# Side-chain swaps in a minibinder against MraZ

The target is the bacterial transcriptional regulator MraZ: MVGVSRYIGEAQTIIDAKNRITLPAKFRGRLPVSPDGSILLYVMPGPEIPCLEVFDMVSGERRIAELTGEAGLPGPEQLKRQSLLGMMELCECDKQGRILLPAKHVTWAKLKGEVRVSGRGDRLLLYCAEEVKASNALLDLDDLDPGQIAKLYEAAKIQGSKAVSG

The starting minibinder is: MSRKEEVFLKFKEILEKAAKEYGMKIVLAGQEENLVEYFLYNEKTGDYVTTNIEKKGDKFVVNFDSKGNYDELYKEVKALE

Predicted starting complex, target first:
């Protein structure tokens, strides 16, 4: 199955003391289900900010292929990508959308209390708003001003700048 | 206020009252045009409630899952159907 953009918008959840979260209904309903009824998710640290990236089994397998790279040609950058595979964990999501996150991931992402769940096309992002603000990142949509929004549109125009310039 | 808006407000009020009564955190997990979802969680016991209400045509459907005994809360939100 080819991965298609299908996770958009934001929702919230809570991480408990056992590092368990429940995926909100708006995202849970879009997850692929394995033939045995299980829901498998790949979780890894996200780039640049304290967050976790969550992939379904379809997009996760594609991510693994991307990070594996071309066989037999390990360069310094290839070794770094393969090291990210060591940080990826497979987590089972139960029928109610509950996921037990590895303690190392919760620590890396500094997740505690209220956790935002953000759709990023082929993946979900888990983060705490206060930690993202402390990192001075532009991922907190609740506080964006017009200048920050304009920067996002400019960054998104790699393919759309032809339409703007036309 | 529309009937949907009244039902969703009552749903919220029931859950906020329950969170205080049971000493639980409450989180608005998400809200869409015809669906609202809340999570309740007790950090000390690990008990939780996940519940939503969805408007499907002229009907309301409540989904409810919990760890611990929250049958009275279930009855309250189920009554909104």
């Amino acid at each position: 199955m080819v991965g298609v953009s299908r996770y958009i918008g934001e929702a919230q959840t809570i991480i408990d003391a056992k590092n368990r979260i429940t995926l909100p209904a708006k995202f849970r309903g879009r997850l692929p289900v394995s033939p045995d009824g299980s829901i498998l998710l790949y979780v890894m640290p996200g780039p640049e900010i304290p967050c976790l990236e969550v992939f379904d089994m379809v997009s996760g397998e594609r991510r693994i292929a991307e990070l594996t790279g071309e066989a037999g040609l390990p360069g310094p950058e290839q070794l770094k990508r393969q090291s990210l595979l060591g940080m990826m964990e497979l987590c089972e999501c139960d029928k109610q959308g509950r996921i037990l996150l590895p303690a190392k991931h919760v620590t890396w992402a500094k997740l505690k209390g209220e956790v935002r769940v953000s759709g990023r096309g082929d993946r979900l992002l888990l983060y705490c708003a206060e930690e993202v603000k402390a990192s001075n990142a532009l991922l907190d949509l609740d506080d964006l001003d017009p200048g920050q929004i304009a920067k996002l549109y400019e960054a998104a125009k790699i393919q759309g700048s032809k339409a703007v310039s036309g | 206020m529309s009937r949907k808006e009244e039902v969703f407000l009552k749903f919220k009020e029931i859950l906020e009252k329950a969170a205080k009564e049971y000493g639980m955190k409450i989180v608005l997990a998400g809200q869409e045009e015809n669906l609202v979802e809340y999570f309740l969680y007790n950090e000390k016991t690990g008990d939780y409630v996940t519940t939503n209400i969805e408007k499907k045509g002229d009907k309301f459907v409540v989904n409810f899952d919990s760890k611990g005994n929250y049958d009275e809360l279930y009855k309250e939100v189920k009554a909104l159907e």

All structures and binding outcomes here are predictions from modeled complexes, not measurements.

## Round 1: Ala29 to Val, Glu32 to Asp, Glu37 to Ser, Asp65 to Tyr

In this binder, these swaps are predicted to impair binding severely. Originally, binder Ala29 shares a backbone hydrogen bond with target Gln12, and binder Glu37 hydrogen-bonds to the backbone of target Ala25. Serine may be too short for that job, but the variant has no reliable placement to check. The starting design remains the current lead.

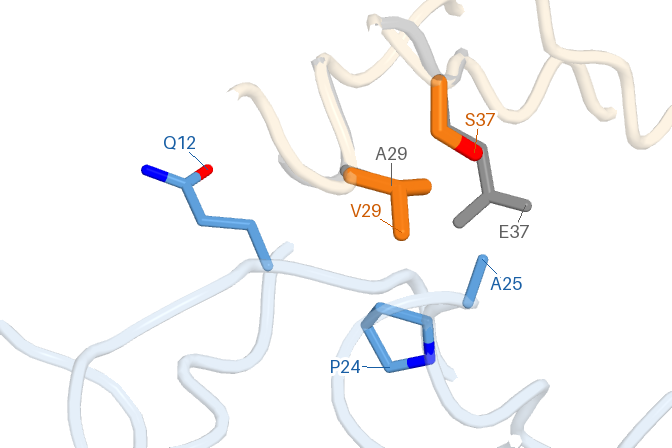
Ala29 to Val and Glu37 to Ser are overlaid on the earlier pose near target Gln12 and Ala25, with old side chains gray, new ones orange and target residues blue. The close-ups each come from a single predicted structure, whose polar contacts are dashed; a bond that most other predictions lack is treated as absent in the text.

## Round 2: Glu32 to Phe, Glu37 to Asp

Once these swaps are made, the binder is expected to grip far more loosely than the current lead. Binder Glu32 only grazes target Lys26, so suspicion falls on position 37: aspartate keeps the charge but may not reach target Ala25.

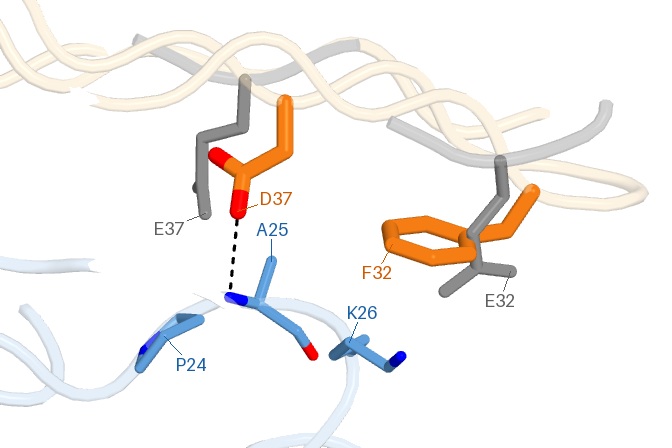
Glu37 to Asp and Glu32 to Phe appear beside target Pro24, Ala25 and Lys26.

## Round 3: Ala29 to Arg, Asp65 to Ser

With this pair, the binder likely ranks far below the current lead. Arginine may crowd the backbone pairing with target Gln12, while serine may give up binder Asp65's contact with target Gln96. The modeled complex is too uncertain to say which matters.

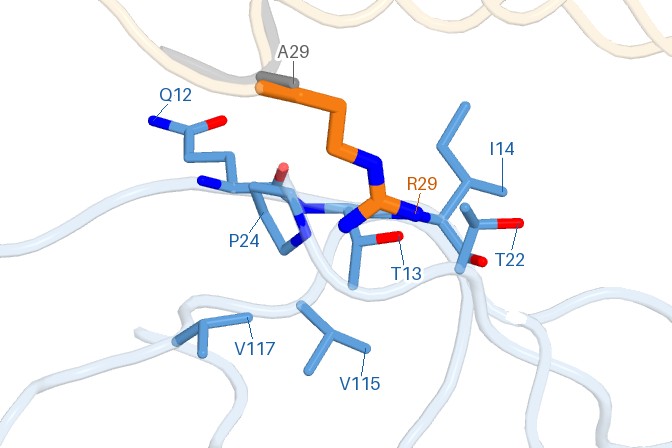
Ala29 to Arg is overlaid on the earlier pose near target Gln12, Thr13 and Pro24.

## Round 4: Glu32 to Lys, Asp65 to Phe

Taken together, these swaps appear to strongly disfavor predicted binding. Lysine could repel target Lys26, and phenylalanine may be a poor neighbor for polar target Gln96, though no dependable arrangement emerges.

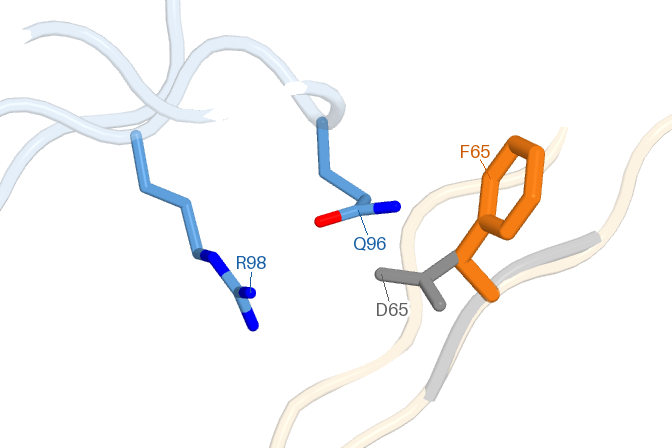
Asp65 to Phe is overlaid on the earlier pose near target Gln96 and Arg98.

## Round 5: Val27 to His, Glu32 to Asp, Glu37 to Trp, Tyr41 to Arg

With these swaps, computed affinity falls sharply. Binder Val27 and Tyr41 both rest against target Ile14 in the current lead, and more polar replacements probably suit that nonpolar surface less well. Tryptophan also cannot accept a hydrogen bond as Glu37 does.

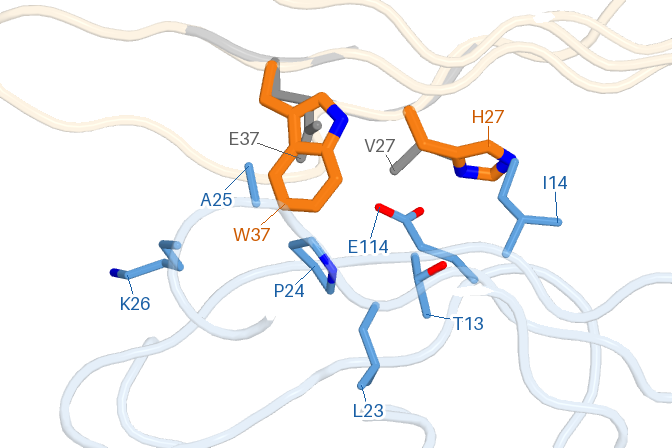
Glu37 to Trp and Val27 to His are overlaid on the earlier pose near target Ile14 and Ala25.

## Round 6: Glu32 to Arg, Asn52 to Asp

Introducing this pair is predicted to impair binding greatly. Binder Glu32 and Asn52 only brush target Lys26 and Ala25, respectively. Repulsion between arginine and that lysine is plausible, but such light contacts do not explain so large a loss.

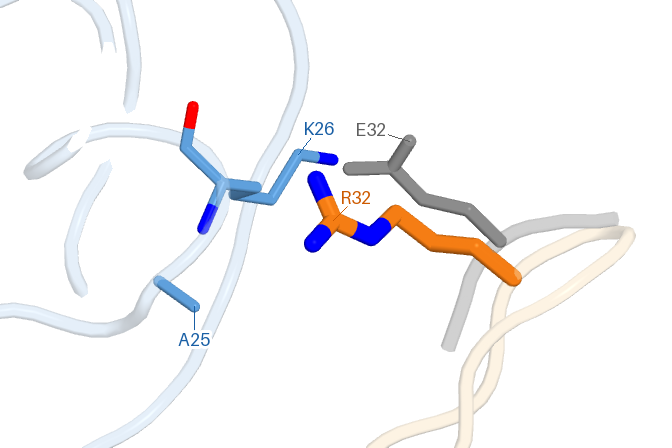
Glu32 to Arg is overlaid on the earlier pose near target Ala25 and Lys26.

## Round 7: Phe39 to Ile, Asn63 to Asp

Once these swaps are made, the binder is expected to grip more tightly than the current lead. On the binder's second strand, Phe39 lay against target Thr13 and Thr22, whereas Ile39 meets Thr13 and Ile14. On its fourth strand, Asn63 had no lasting partner, whereas Asp63 forms a salt bridge with target Arg28. Binder Tyr41 also gains packing and a hydrogen bond with target Glu114.

Better nonpolar fit, charge pairing or both could be responsible. This variant becomes the current lead.

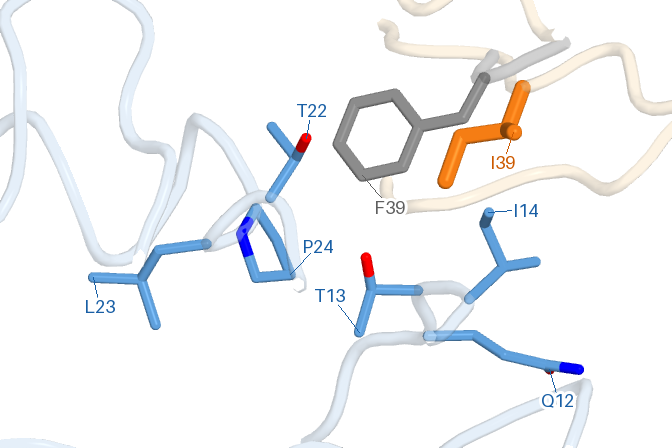
Phe39 to Ile appears with target Thr13, Ile14 and Thr22.

## Round 8: Glu32 to Phe, Tyr48 to Gln

With this pair, the binder likely ranks alongside the current lead. Phe32 leans on target Lys26 as the glutamate did, and Gln48, like the tyrosine, only skims the target. Binder Tyr41 loses its packing against target Glu114. Neither swap is kept, but tolerance of Phe32 here suggests that Asp37 was the trouble in round 2.

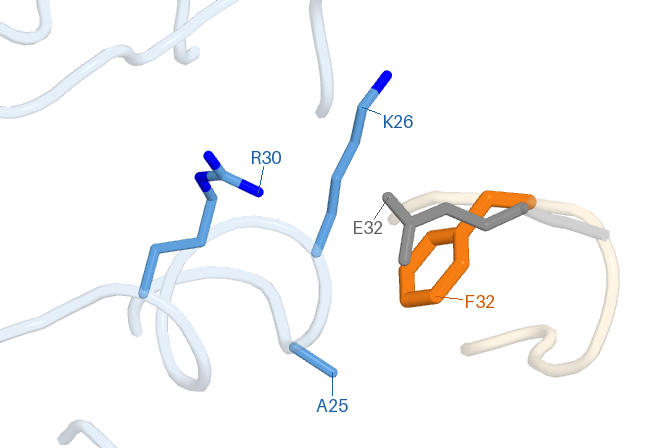
Glu32 to Phe appears with target Ala25, Lys26 and Arg30.

## Round 9: Leu35 to Lys, Tyr48 to Ala

Together, these swaps appear to strongly disfavor modeled binding. Binder Leu35 covers target Ala25, and lysine would bring a charge to that nonpolar contact, near target Lys26. Binder Tyr48 makes little contact, although its removal may contribute.

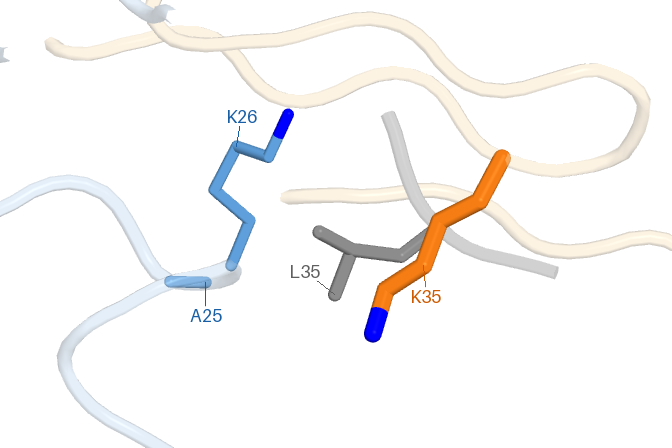
Leu35 to Lys appears beside target Ala25 and Lys26.

## Round 10: Glu37 to Ile, Asn52 to Trp

With these swaps, predicted affinity drops steeply. In the current lead, binder Glu37 both hydrogen-bonds to target Ala25 and forms a salt bridge with target Arg28. Isoleucine can do neither, and a bulky Trp52 may crowd the same patch.

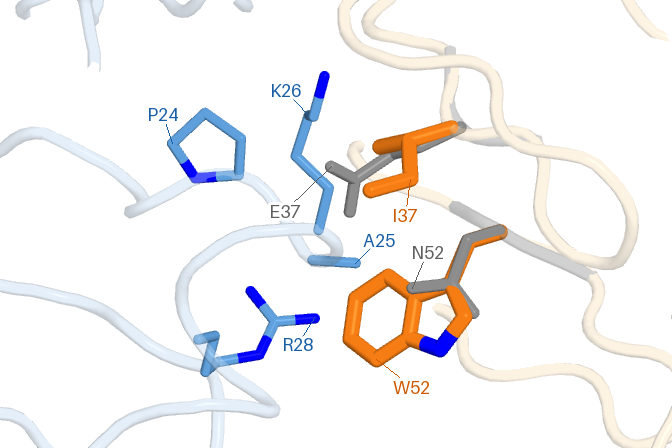
Glu37 to Ile and Asn52 to Trp are overlaid on the earlier pose near target Ala25 and Arg28.

## Round 11: Val27 to Arg, Ile39 to Thr

In this binder, the pair is predicted to impair binding severely. Binder Val27 sits against target Gln12, and binder Ile39 against target Thr13 and Ile14. A long charged residue and a small polar one probably erode this compact packing.

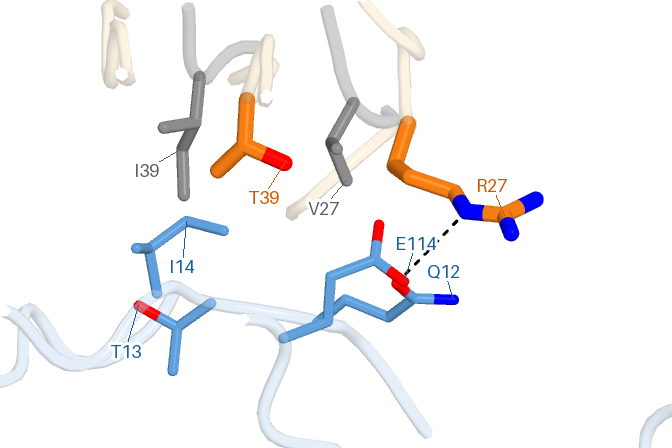
Val27 to Arg and Ile39 to Thr appear with target Gln12, Thr13 and Ile14.

## Round 12: Tyr41 to Arg, Tyr48 to Arg

Once both arginines are in, the modeled grip is far looser than the current lead's. Target Asp16 and Glu114 offer opposite charges nearby, yet no convincing complex forms. Losing binder Tyr41's ring against target Ile14 may outweigh any attraction.

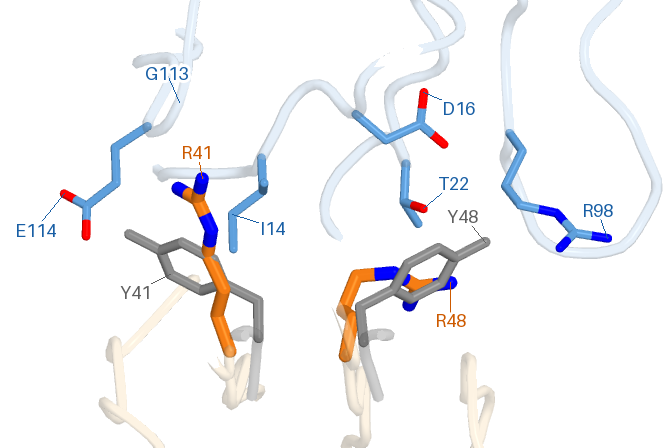
Tyr41 to Arg and Tyr48 to Arg appear with target Ile14, Asp16, Arg98 and Glu114.

## Round 13: Ala29 to Val, Glu37 to Arg

With this pair, the binder likely ranks far below the current lead. Reversing the charge at binder position 37 would turn attraction to target Arg28 into repulsion. Valine might also disturb the backbone bond to target Gln12, but its effect is not isolated.

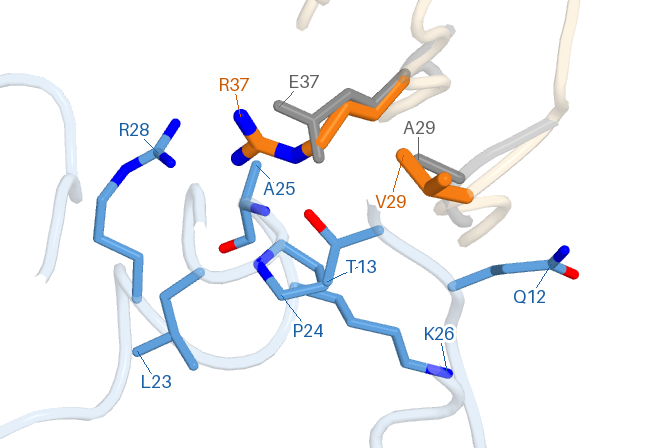
Glu37 to Arg and Ala29 to Val are overlaid on the earlier pose near target Gln12, Ala25 and Arg28.

## Round 14: Val27 to Phe, Leu35 to Lys

Taken together, these swaps appear to weigh heavily against predicted binding. Phenylalanine may be too large beside target Gln12. Binder Lys35 recurs from round 9 with a similar result, which casts suspicion on it without proving it responsible.

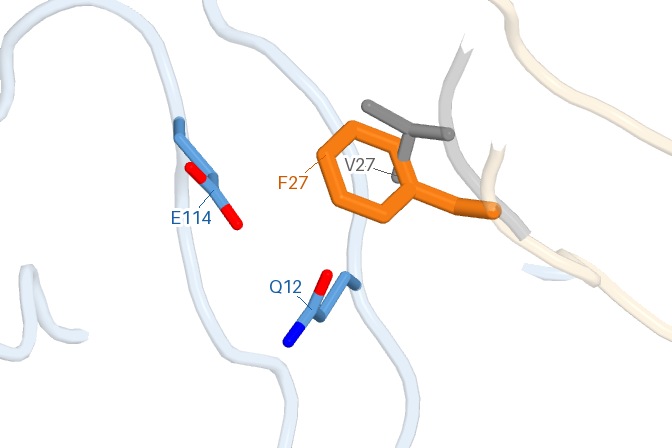
Val27 to Phe appears with target Gln12 and Glu114.

## Round 15: Tyr48 to Ser, Glu76 to Lys

With these swaps, computed affinity rises. Binder Tyr48 only grazed target Asp16 and Arg98, and Ser48 has no persistent partner. Position 76, on the binder's second helix, makes no steady contact before or after, and binder Tyr41 loses its packing against target Glu114. The contacts do not explain the gain. Both swaps pass into the current lead.

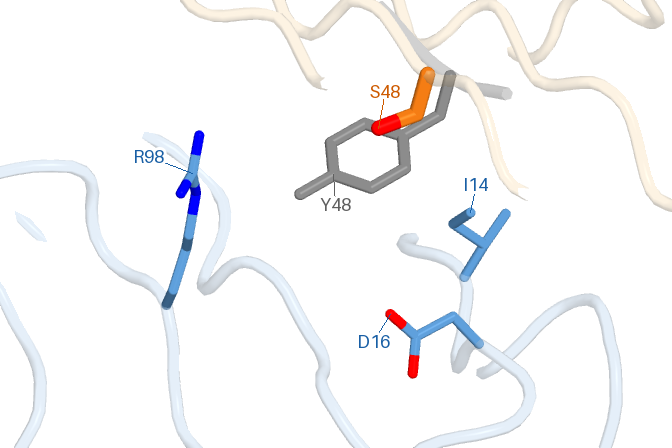
Tyr48 to Ser appears with target Ile14, Asp16 and Arg98.

## Round 16: Leu35 to Met, Asn52 to Phe, Asp65 to Thr, Ser66 to Glu

Introducing these swaps is predicted to impair binding. Binder Met35 touches target Ala25 and Lys26, and binder Phe52 settles against Ala25. Thr65 keeps the contact with target Gln96, while the salt bridge to target Arg98 passes from binder Asp65 to Glu66.

Binder Tyr41, however, loses its hydrogen bond to target Glu114, which may offset the added packing. The current lead stands.

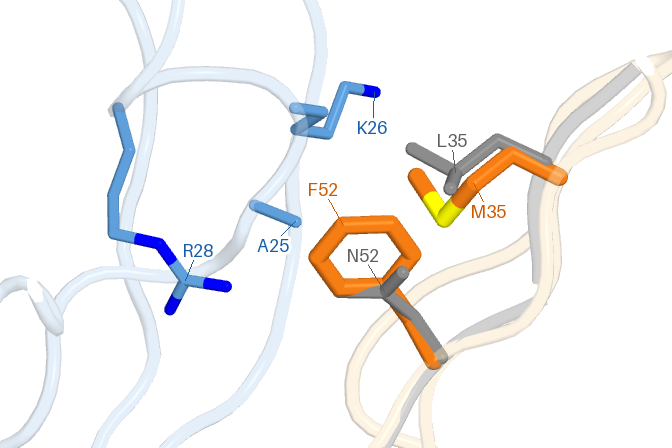
Leu35 to Met and Asn52 to Phe appear with target Ala25, Lys26 and Arg28.

## Round 17: Gly30 to Asp, Thr50 to Val, Lys67 to Ile, Tyr70 to Phe

Once these swaps are made, the binder is expected to grip far more tightly than the current lead. On its third strand, Thr50 barely reached target Thr22. Val50, with a methyl in place of the hydroxyl, packs against target Ile14 and Thr22. Binder Ile67 rests on target Asp16 and Lys18, where the lysine had no stable contact. Positions 30 and 70 still lack lasting partners.

The binder also shifts. Its Lys25 gains a salt bridge with target Glu114, and its Val27 reaches target Thr13. Binder Ala29, Glu32 and Leu35 lose their respective contacts with target Gln12, Lys26 and Ala25. Broader nonpolar packing may drive the gain, but no single swap can be credited. All four are kept.

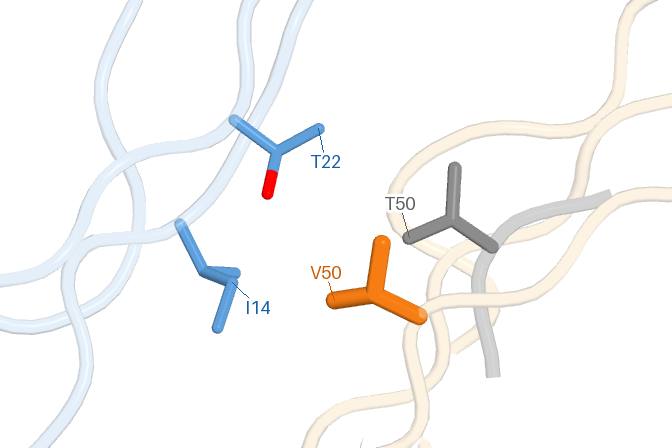
Thr50 to Val appears with target Ile14 and Thr22.

## What MraZ wants from a binder

The best design overall combines the swaps of rounds 7, 15 and 17, and is predicted to bind far better than the start: MSRKEEVFLKFKEILEKAAKEYGMKIVLADQEENLVEYILYNEKTGDSVVTNIEKKGDKFVVDFDSIGNFDELYKKVKALE

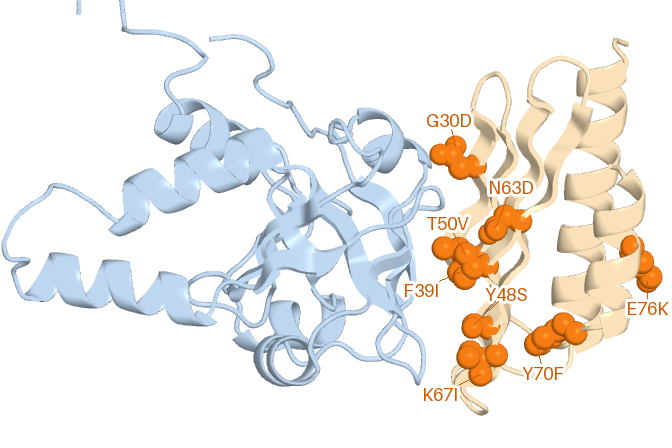
The whole final complex shows the target in pale blue and the binder in pale orange, with side chains that differ from the start as orange spheres.

The predictions favor a largely nonpolar sheet face over target Thr13, Ile14 and Thr22, built from branched binder residues Val27, Ile39 and Val50 and the ring of Tyr41. Binder Ile67 extends the packing to target Asp16 and Lys18.

Around that face, they favor complementary charges. Binder Glu37 reaches both target Arg28 and the backbone of target Ala25, and every variant replacing it fares far worse, though always alongside other swaps. In the final model, binder Asp63 pairs with target Arg98 rather than Arg28, binder Asp65 with target Arg20, and binder Lys25 with target Glu114.

With the caution that all swaps come in combinations, the predictions argue against shortening or reversing binder Glu37, adding bulk at positions 27 and 29, placing positive charges at 32, 35 or 41, and making position 39 polar.